Antibody Fv variants against a Pseudoalteromonas PPC domain-containing protein

Target sequence: MVEAYSAINNVYLTGSFEPAGALEPINRVEDNISVNTGDWQRFEQRLAAGYASLNVAISGGSGDADLYLNFGAHLQIHNLCVGHINGNTESCTVSATQAGIWHIDVKGYHNASGIRLTINAQ

Starting Fv, numbered sequentially along each chain: VH: QVQLVQSGAEVKKPGASVKVSCKVSGYTFDNYFIHWVRQAPGKGLEWMGGFLRLIGYAIYAQKFQGRVTMTEDTSTDTAYMELSSLRSEDTAVYYCATPTKEAEYSWVLDPWGRGTLVTVSS VL: QSALTQPPSASGSPGQSVTISCTGTSSDVKRLKVVSWYQQHPGKAPKLMIYEVSKRASGVPDRFSGSKSGNTASLTVSGLQAEDEADYYCSSVDSSTNGAVFGTGTKVTVL

The two are predicted to dock like this:
């Protein structure tokens, strides 16, 4: 829900252009994410067929949050990133994408605020 | 009542390949991560990699990159792990395992198959 | 070498408590945000005992408990019984590889 508003106001207009068969890169930013300990902030990103990679990253802010990337209908099937690194930076890259809905979840390990989430597909 | 039934023991010569199977039954979701873990005689557990069946996405431990292939035959619900260029050090019991539905992380493994002994003898 | 280090052995008499440590040895696993414990009897597959640091798997007796402090997780087996004699492995996730990692293993002997 909150993710949809940010995506609409940002550079997420790639689907409205159809140059000679090329896919538009996705370069999405969600700022000022806050999450309390044990709570989740959940984001969705639809991919068309043909993207070679998907990179999802969090950075900045304070606190300690974990990043999770999943594909399909349910959030508990695979975690591509874990928040075990010191500080504020987590990154996850998937080299074999599939058309459909990708779920990006930010979980508070400790109270966290001011987090930036980036989503890049090419 | 998830059950993992693995193929029987194998004896191989150095330089050969082995393909271990793991038939999965009794689950209600299509969307799960199949892990492969090996244990050399008298040694500890060693994660080899995992395969997310819905996407066809595999993550391999760096040690095995280039020698291991993890696949699935969806018509028989059977996962496979193939290890090539076998050496005597590859003698081990090879386990398949799936994530428990009780945890929010793909790396919490329950149940496990009973294991498949692969012996590499010169 | 594993990024999770355990003592190679521990022992106790029936009714006593045994504590097994699991220490993250790299920056990628030092926080141990997600730690599981497995019990393995000879010739058998591992059995999940504890997950998410301190949650007991279904059917696991109350005498098994997990905790952590800093970069060290602990499994405590209280009221030690003969059947608790086994190898114990901790496990977590290595964020540099997004792969599972197992501790070096601890053989528990009941005297």
């Amino acid at each position: 829900m909150v993710e949809a508003y940010s995506a609409i106001n940002n550079v997420y207009l790639t689907g409205s252009f159809e140059p000679a068969g090329a896919l538009e890169p996705i370069n999405r930013v969600e700022d000022n994410i806050s999450v309390n300990t044990g709570d989740w902030q959940r984001f969705e990103q639809r991919l068309a067929a043909g993207y070679a990679s998907l990179n999802v990253a969090i950075s900045g802010g304070s606190g300690d949050a974990d990043l999770y990337l999943n594909f399909g209908a349910h959030l508990q099937i695979h975690n591509l990133c874990v928040g075990h690194i010191n500080g504020n930076t987590e990154s996850c890259t998937v080299s074999a994408t599939q058309a459909g809905i990708w779920h990006i979840d930010v979980k508070g390990y400790h109270n966290a605020s001011g987090i930036r989430l980036t989503i890049n597909a090419q | 009542q998830v059950q993992l039934v693995q193929s029987g023991a194998e004896v191989k010569k150095p330089g050969a390949s082995v393909k271990v199977s793991c038939k999965v039954s009794g689950y209600t979701f299509d969307n799960y991560f199949i892990h492969w873990v090996r244990q050399a005689p008298g040694k500890g557990l060693e994660w080899m990699g995992g395969f997310l069946r819905l996407i066809g996405y595999a993550i391999y431990a760096q040690k095995f990159q280039g020698r291991v292939t993890m696949t699935e035959d969806t018509s028989t619900d059977t996962a496979y792990m193939e290890l090539s260029s076998l050496r005597s050090e590859d003698t081990a019991v090879y386990y398949c395992a799936t994530p428990t539905k009780e945890a929010e992380y793909s790396w919490v493994l329950d149940p496990w198959g009973r294991g498949t002994l692969v012996t590499v003898s010169s | 070498q594993s990024a999770l280090t355990q003592p190679p052995s521990a022992s106790g008499s029936p009714g006593q408590s045994v504590t097994i440590s699991c220490t993250g040895t790299s920056s990628d696993v030092k926080r141990l945000k997600v730690v599981s414990w497995y019990q393995q009897h000879p010739g058998k597959a591992p059995k999940l005992m504890i997950y998410e640091v301190s949650k007991r798997a279904s059917g696991v007796p109350d005498r098994f408990s997990g905790s952590k402090s800093g970069n060290t997780a602990s499994l405590t087996v209280s009221g030690l019984q003969a059947e608790d004699e086994a190898d114990y492995y901790c496990s977590s996730v290595d964020s540099s590889t997004n792969g599972a990692v197992f501790g070096t293993g601890t053989k528990v002997t009941v005297l």

Every structure described here, and every gain, loss or tie, was computed rather than measured.

1. Heavy-chain Leu52Phe and Tyr57Leu, combined with light-chain Asn98Asp, ranked lower than the starting design, which remained the reference. Leu52 had rested against target His78 and Tyr57 against target Val94, while Asn98 had hydrogen-bonded to the backbone of target Leu80. Aspartate lacks asparagine's side-chain donor, a possible cost, but the variant could not be placed reliably and no edit could be singled out.

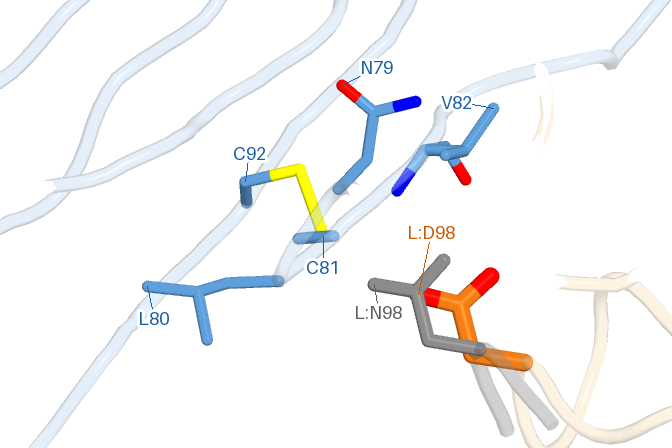
Light-chain Asn98Asp near target Leu80, Cys81 and Val82, with the old side chain gray, the new one orange and target residues blue. Here and below, any dashes link polar atoms that lie close in one sampled model; the text counts only contacts that most of the models share.

2. With heavy-chain Ser106Phe and Trp107Phe and light-chain Val93Ile, computed binding went down. Ser106 had hydrogen-bonded with target Asn79, and both Trp107 and Val93 had lain against target Val82. A bulky ring without a hydroxyl may have suited position 106 poorly, although the modelled complex was too uncertain to show this.

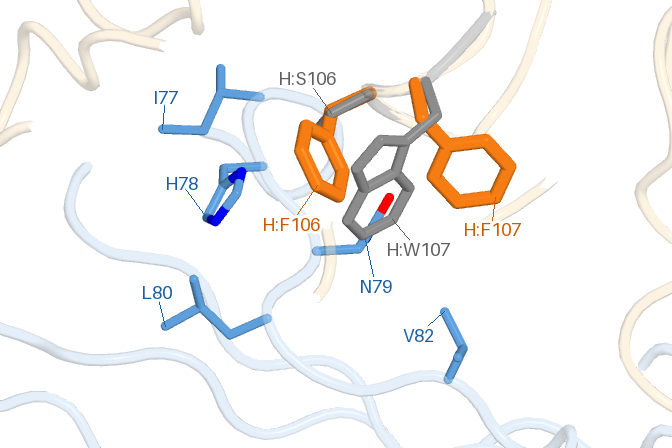
Heavy-chain Ser106Phe and Trp107Phe near target His78, Asn79 and Val82, with the variant overlaid on the earlier design's pose.

3. Heavy-chain Leu54His, Glu104Met and Ser106Leu together gave a large predicted loss. Leu54 had touched target Phe71, Glu104 had formed a salt bridge with target Lys107, and Ser106 had bonded to target Asn79. No dependable binding geometry emerged. Methionine and leucine could supply neither the charge nor the hydroxyl they replaced, which plausibly contributed.

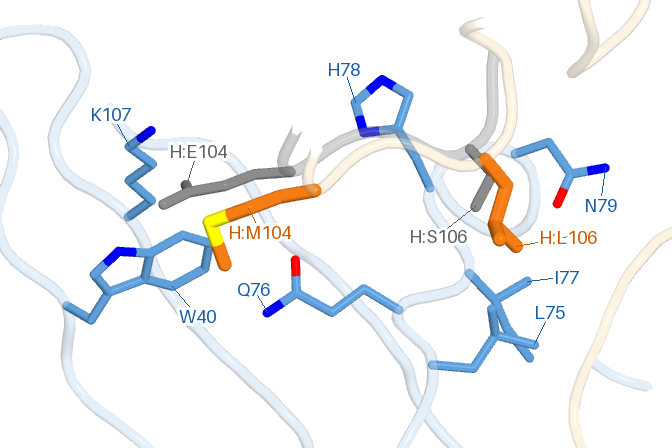
Heavy-chain Glu104Met and Ser106Leu near target Trp40, Asn79 and Lys107.

4. Light-chain Val34His outperformed the reference in silico and was carried forward. In the first light-chain loop, CDR-L1, valine had only grazed target His84. Histidine lay against target His84 and Tyr109 and hydrogen-bonded to target Asp66. Its longer, polar ring appeared to suit a site where a carboxylate sat beside aromatic side chains.

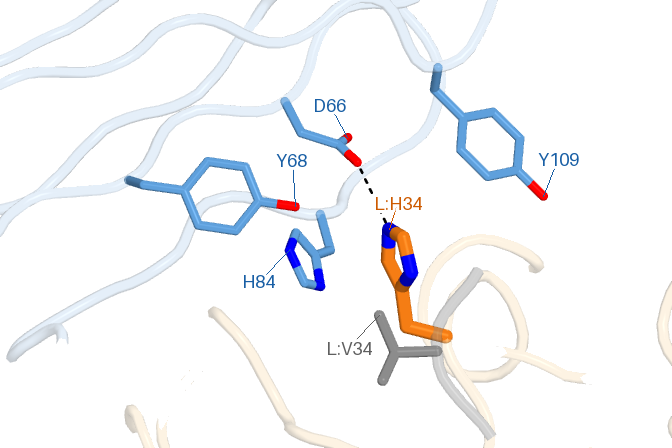
Light-chain Val34His with target Asp66, His84 and Tyr109.

5. The pairing of heavy-chain Leu52Lys with light-chain Lys30Gly ranked higher and became the reference. In CDR-H2, Leu52 had by then been resting against target Leu80. Lysine kept that contact and added hydrogen bonds to target Asn70 and the backbone of target His78, as suits a hydrocarbon stem with a donor at its tip. Position 30 only skirted target Asn86 and its neighbours, before and after. The contacts pointed toward Lys52, but neither edit was tested alone.

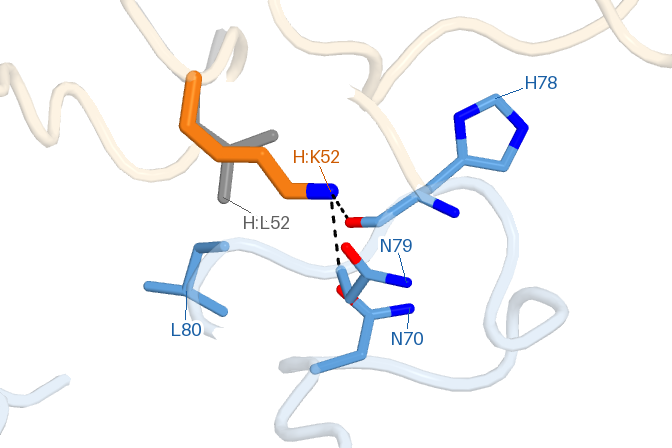
Heavy-chain Leu52Lys with target Asn70, His78 and Leu80.

6. Heavy-chain Phe29Ser and Ile55Gln, with light-chain Lys33Pro, were expected to hurt badly. Phe29 had covered target His74 and Ile77, and Ile55 had sat against target Phe71, Gln98 and Trp102. Lys33 had formed salt bridges with target Asp64 and Asp66 and a backbone hydrogen bond with target Tyr109. Proline has neither a charge nor a backbone NH, and the other edits gave up nonpolar surface. With the variant's position unresolved, the loss could not be apportioned.

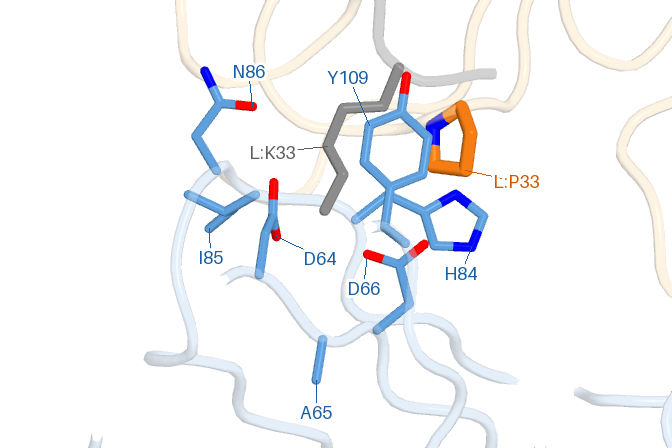
Light-chain Lys33Pro near target Asp64, Asp66 and Tyr109, with the variant overlaid on the earlier design's pose.

7. Computed binding went up with heavy-chain Lys101Glu, and the edit was kept. Both side chains at this CDR-H3 position touched target Ile77, but glutamate also hydrogen-bonded to target His78. Heavy-chain Tyr32 and Phe33 gained contact with that histidine, while heavy-chain Ser106 lost a bond to the backbone of target Ile77. An acceptor was probably a better partner for the imidazole than a positive charge had been.

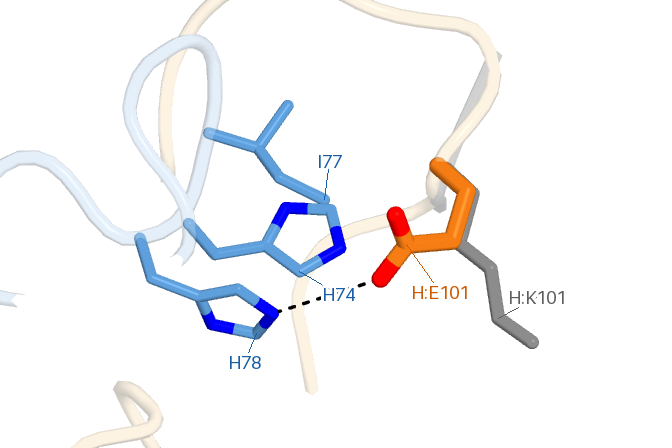
Heavy-chain Lys101Glu with target His74, Ile77 and His78.

8. Heavy-chain Tyr27Gln and Asn31Trp, together with light-chain Lys33Met, ranked far lower. Gln27 gave up tyrosine's contact with target His78. Trp31 reached target His74 and His78 but lost asparagine's bond to the backbone of target Phe71. Met33 lay against target Asp66 and Tyr109 without lysine's salt bridges. Light-chain Arg31 took over the pairing with target Asp64 and Asp66, suggesting that this patch attracted a cation, yet the substitute did not rescue the variant.

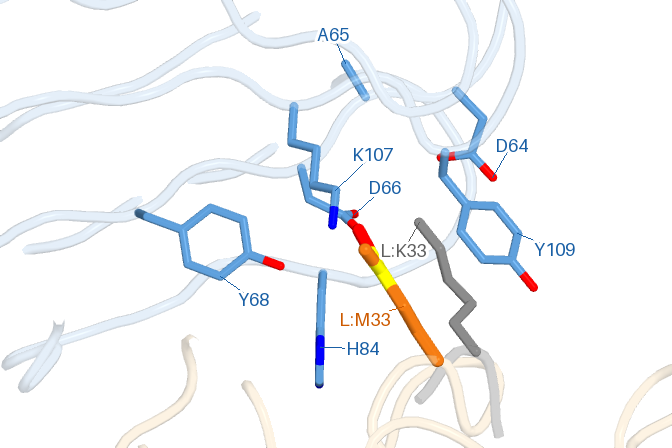
Light-chain Lys33Met with target Asp64, Asp66 and Tyr109.

9. On its own, light-chain Val29His underperformed severely in silico. Valine had brushed target His84, Ile85 and Asn86, and histidine brushed only the last. Elsewhere, heavy-chain Phe29 lost contact with target His74 and His78, and heavy-chain Phe33 lost its backbone bond to target His78, although other contacts formed. The slight local change did not explain so large a drop.

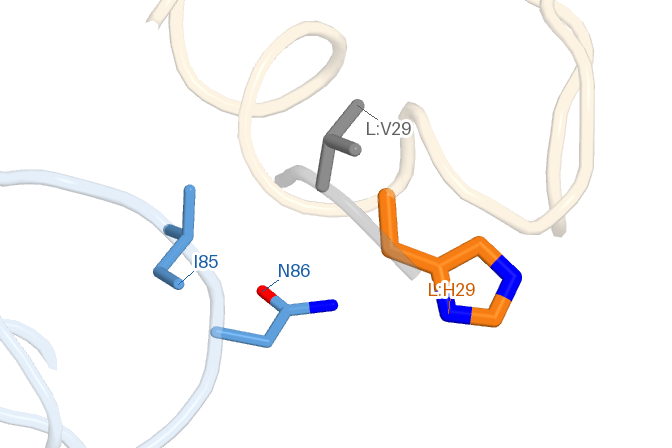
Light-chain Val29His near target Ile85 and Asn86.

10. A large predicted loss followed heavy-chain Ile55Tyr and Ser106Thr with light-chain His34Tyr. Tyr55 extended isoleucine's contacts to target Leu80 and Trp102 and gained hydrogen bonds, and Tyr34 kept the bond to target Asp66. Thr106, however, only leaned against target His78, without serine's bonds to target His78 and Asn79. Its extra methyl may have disturbed a close fit, though that edit was not isolated. A richer set of contacts at one position had not ensured a better design.

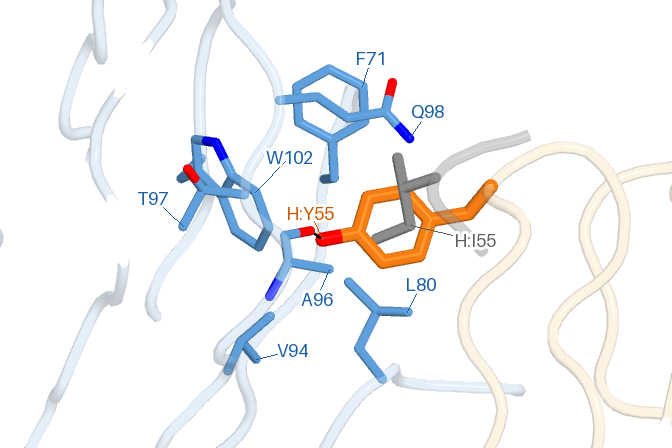
Heavy-chain Ile55Tyr with target Phe71, Leu80, Gln98 and Trp102.

11. Heavy-chain Thr100Gly, Tyr105Ser and Trp107Phe, all in CDR-H3, were together expected to hurt. Gly100 gained a backbone bond to target His78. Ser105, however, lost tyrosine's packing with target Tyr68 and His84, and Phe107 touched only target Val82, where tryptophan had also covered target Leu80 and Cys81. The smaller side chains probably surrendered more than the new bond returned.

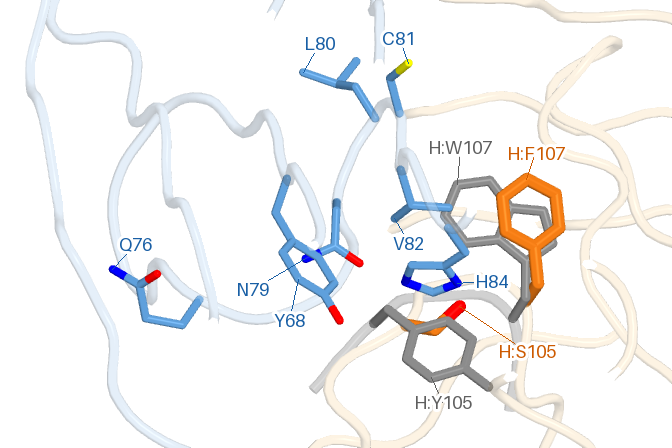
Heavy-chain Tyr105Ser and Trp107Phe near target Tyr68, Leu80, Val82 and His84.

12. Heavy-chain Pro99Asp and Trp107Arg, with light-chain Val29His, produced a predicted gain, and all three entered the reference. Proline had simply touched target His78, whereas Asp99 hydrogen-bonded to both its side chain and its backbone. Arg107 kept contact with target Val82 and bonded to the backbone of target Asn79 and Leu80, although heavy-chain Glu104 and Ser106 lost bonds nearby. His29 made a backbone-to-backbone bond with target Asn86. Because Val29His alone had ranked far lower, the heavy-chain pair seemed the likelier source of the gain, or else the histidine's effect depended on its context.

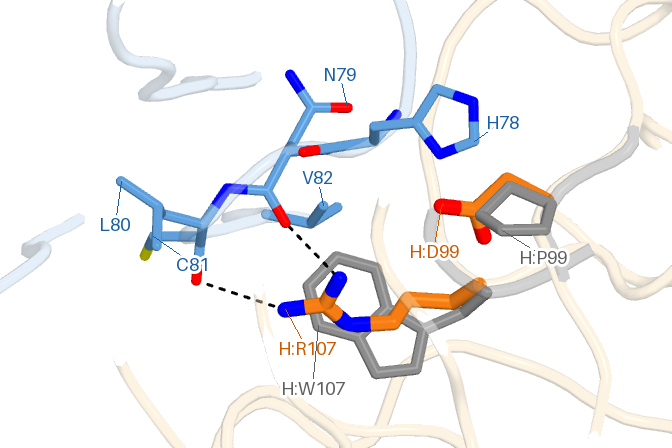
Heavy-chain Trp107Arg and Pro99Asp with target His78, Asn79, Leu80 and Val82.

13. Light-chain His29Val and Gly30Lys, which restored the starting residues, left computed binding essentially unchanged, and the reference stood. Neither restored residue touched the target consistently, and the backbone bond to target Asn86 disappeared. This pair therefore seemed to matter little here, indirectly supporting the heavy-chain edits as the source of the gains in variants 5 and 12.

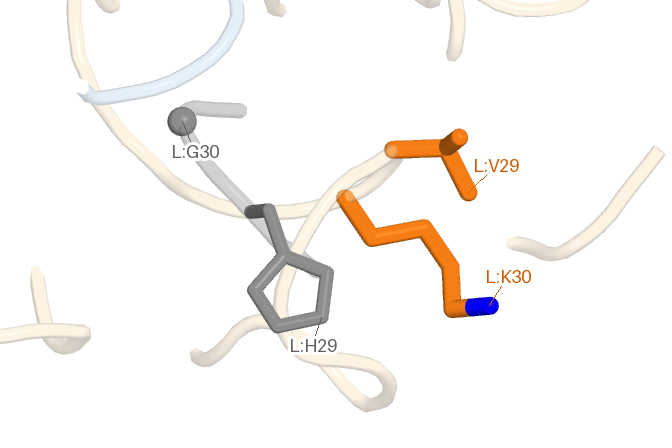
Light-chain His29Val and Gly30Lys, with the old binder overlaid on the new pose and no target residue close enough to be drawn.

14. Heavy-chain Phe33Ile ranked about level with the reference and was not adopted. Like phenylalanine, isoleucine at this CDR-H1 position lay against target His78 and hydrogen-bonded to it through its own backbone, while contacts elsewhere were both gained and lost. An aromatic ring was apparently not required.

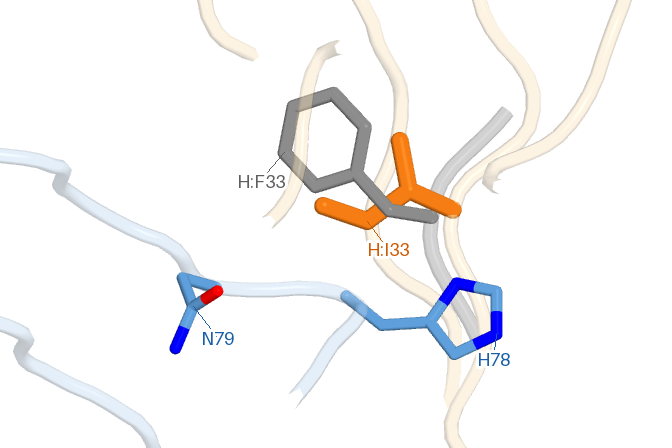
Heavy-chain Phe33Ile with target His78 and Asn79.

15. Computed binding fell steeply with heavy-chain Asp99Arg and light-chain His29Gly. Gly29 preserved the backbone bond to target Asn86. Arg99 lay against target Ile77 and bonded to target His78 only through its own backbone, so the carboxylate's interactions were gone. Heavy-chain Glu101 also lost contact with target Ile77. The charge reversal was the likelier cause, consistent with the preference for an acid near target His78 in variant 7.

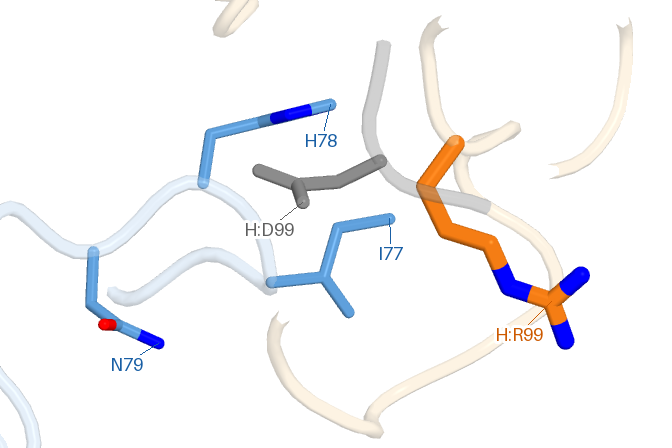
Heavy-chain Asp99Arg with target Ile77, His78 and Asn79.

16. The combination of heavy-chain Tyr57Asn and Thr98Leu ranked far lower. Tyrosine had covered target Leu80 and Val94, whereas asparagine scarcely reached target Val94 and its neighbours. Thr98 had grazed target His78, and leucine made no lasting contact. Heavy-chain Asp99 also lost its bonds to target His78. Either the uncovered hydrophobic patch or a shift at the base of CDR-H3 could have been responsible.

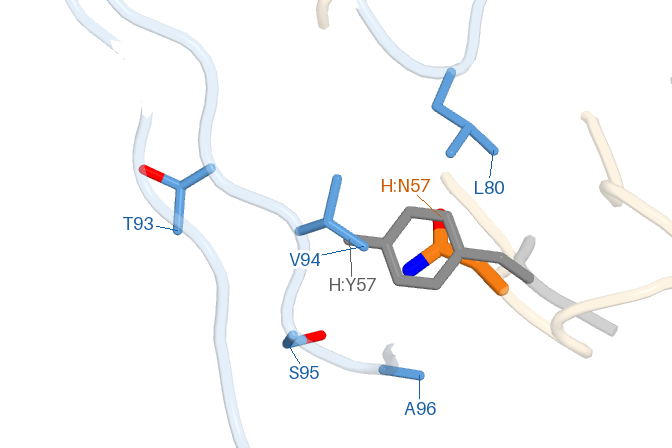
Heavy-chain Tyr57Asn near target Leu80, Val94 and Ala96.

Variant 12 was the best design overall, ranking far higher than the start with a confidently predicted interface. It carried heavy-chain Leu52Lys, Pro99Asp, Lys101Glu and Trp107Arg, and light-chain Val29His, Lys30Gly and Val34His.

Final Fv: VH: QVQLVQSGAEVKKPGASVKVSCKVSGYTFDNYFIHWVRQAPGKGLEWMGGFKRLIGYAIYAQKFQGRVTMTEDTSTDTAYMELSSLRSEDTAVYYCATDTEEAEYSRVLDPWGRGTLVTVSS VL: QSALTQPPSASGSPGQSVTISCTGTSSDHGRLKHVSWYQQHPGKAPKLMIYEVSKRASGVPDRFSGSKSGNTASLTVSGLQAEDEADYYCSSVDSSTNGAVFGTGTKVTVL

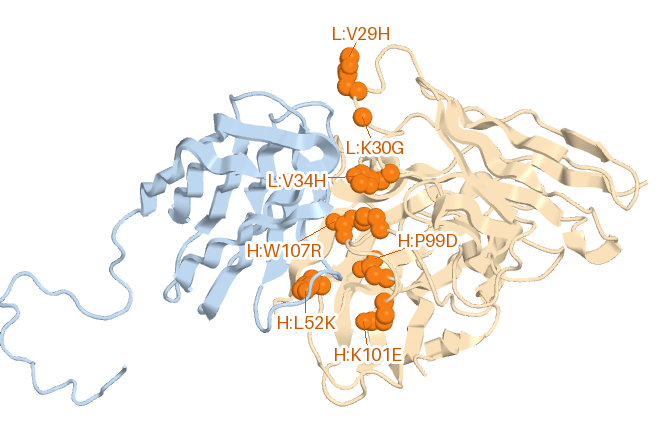
The whole final complex, with the target pale blue, the binder pale orange and the side chains that differ from the start as orange spheres.

The predictions favored a binder built around target His78 and the stretch running to Val82. The histidine was best served by acids at heavy-chain 99 and 101, with nonpolar cover from heavy-chain Tyr27, Phe29, Tyr32 and either phenylalanine or isoleucine at 33. The backbone of this stretch suited long hydrogen-bond donors, heavy-chain Lys52 and Arg107, with a small serine at heavy-chain 106.

On the light-chain side, the predictions favored Lys33 against target Asp64 and Asp66, and His34 between target Asp66, His84 and Tyr109. The best design also retained heavy-chain Glu104 opposite target Lys107, heavy-chain Tyr105 against target Tyr68, and heavy-chain Ile55 and Tyr57 over target Phe71, Leu80, Val94 and Trp102.

Changes to avoid included positive charge at heavy-chain 99 or 101, anything larger than serine at heavy-chain 106, removal of either salt-bridging residue, and small polar replacements for heavy-chain Tyr57 or Tyr105. Most of these preferences were inferred from combined edits; only light-chain Val34His and heavy-chain Lys101Glu were predicted to help on their own.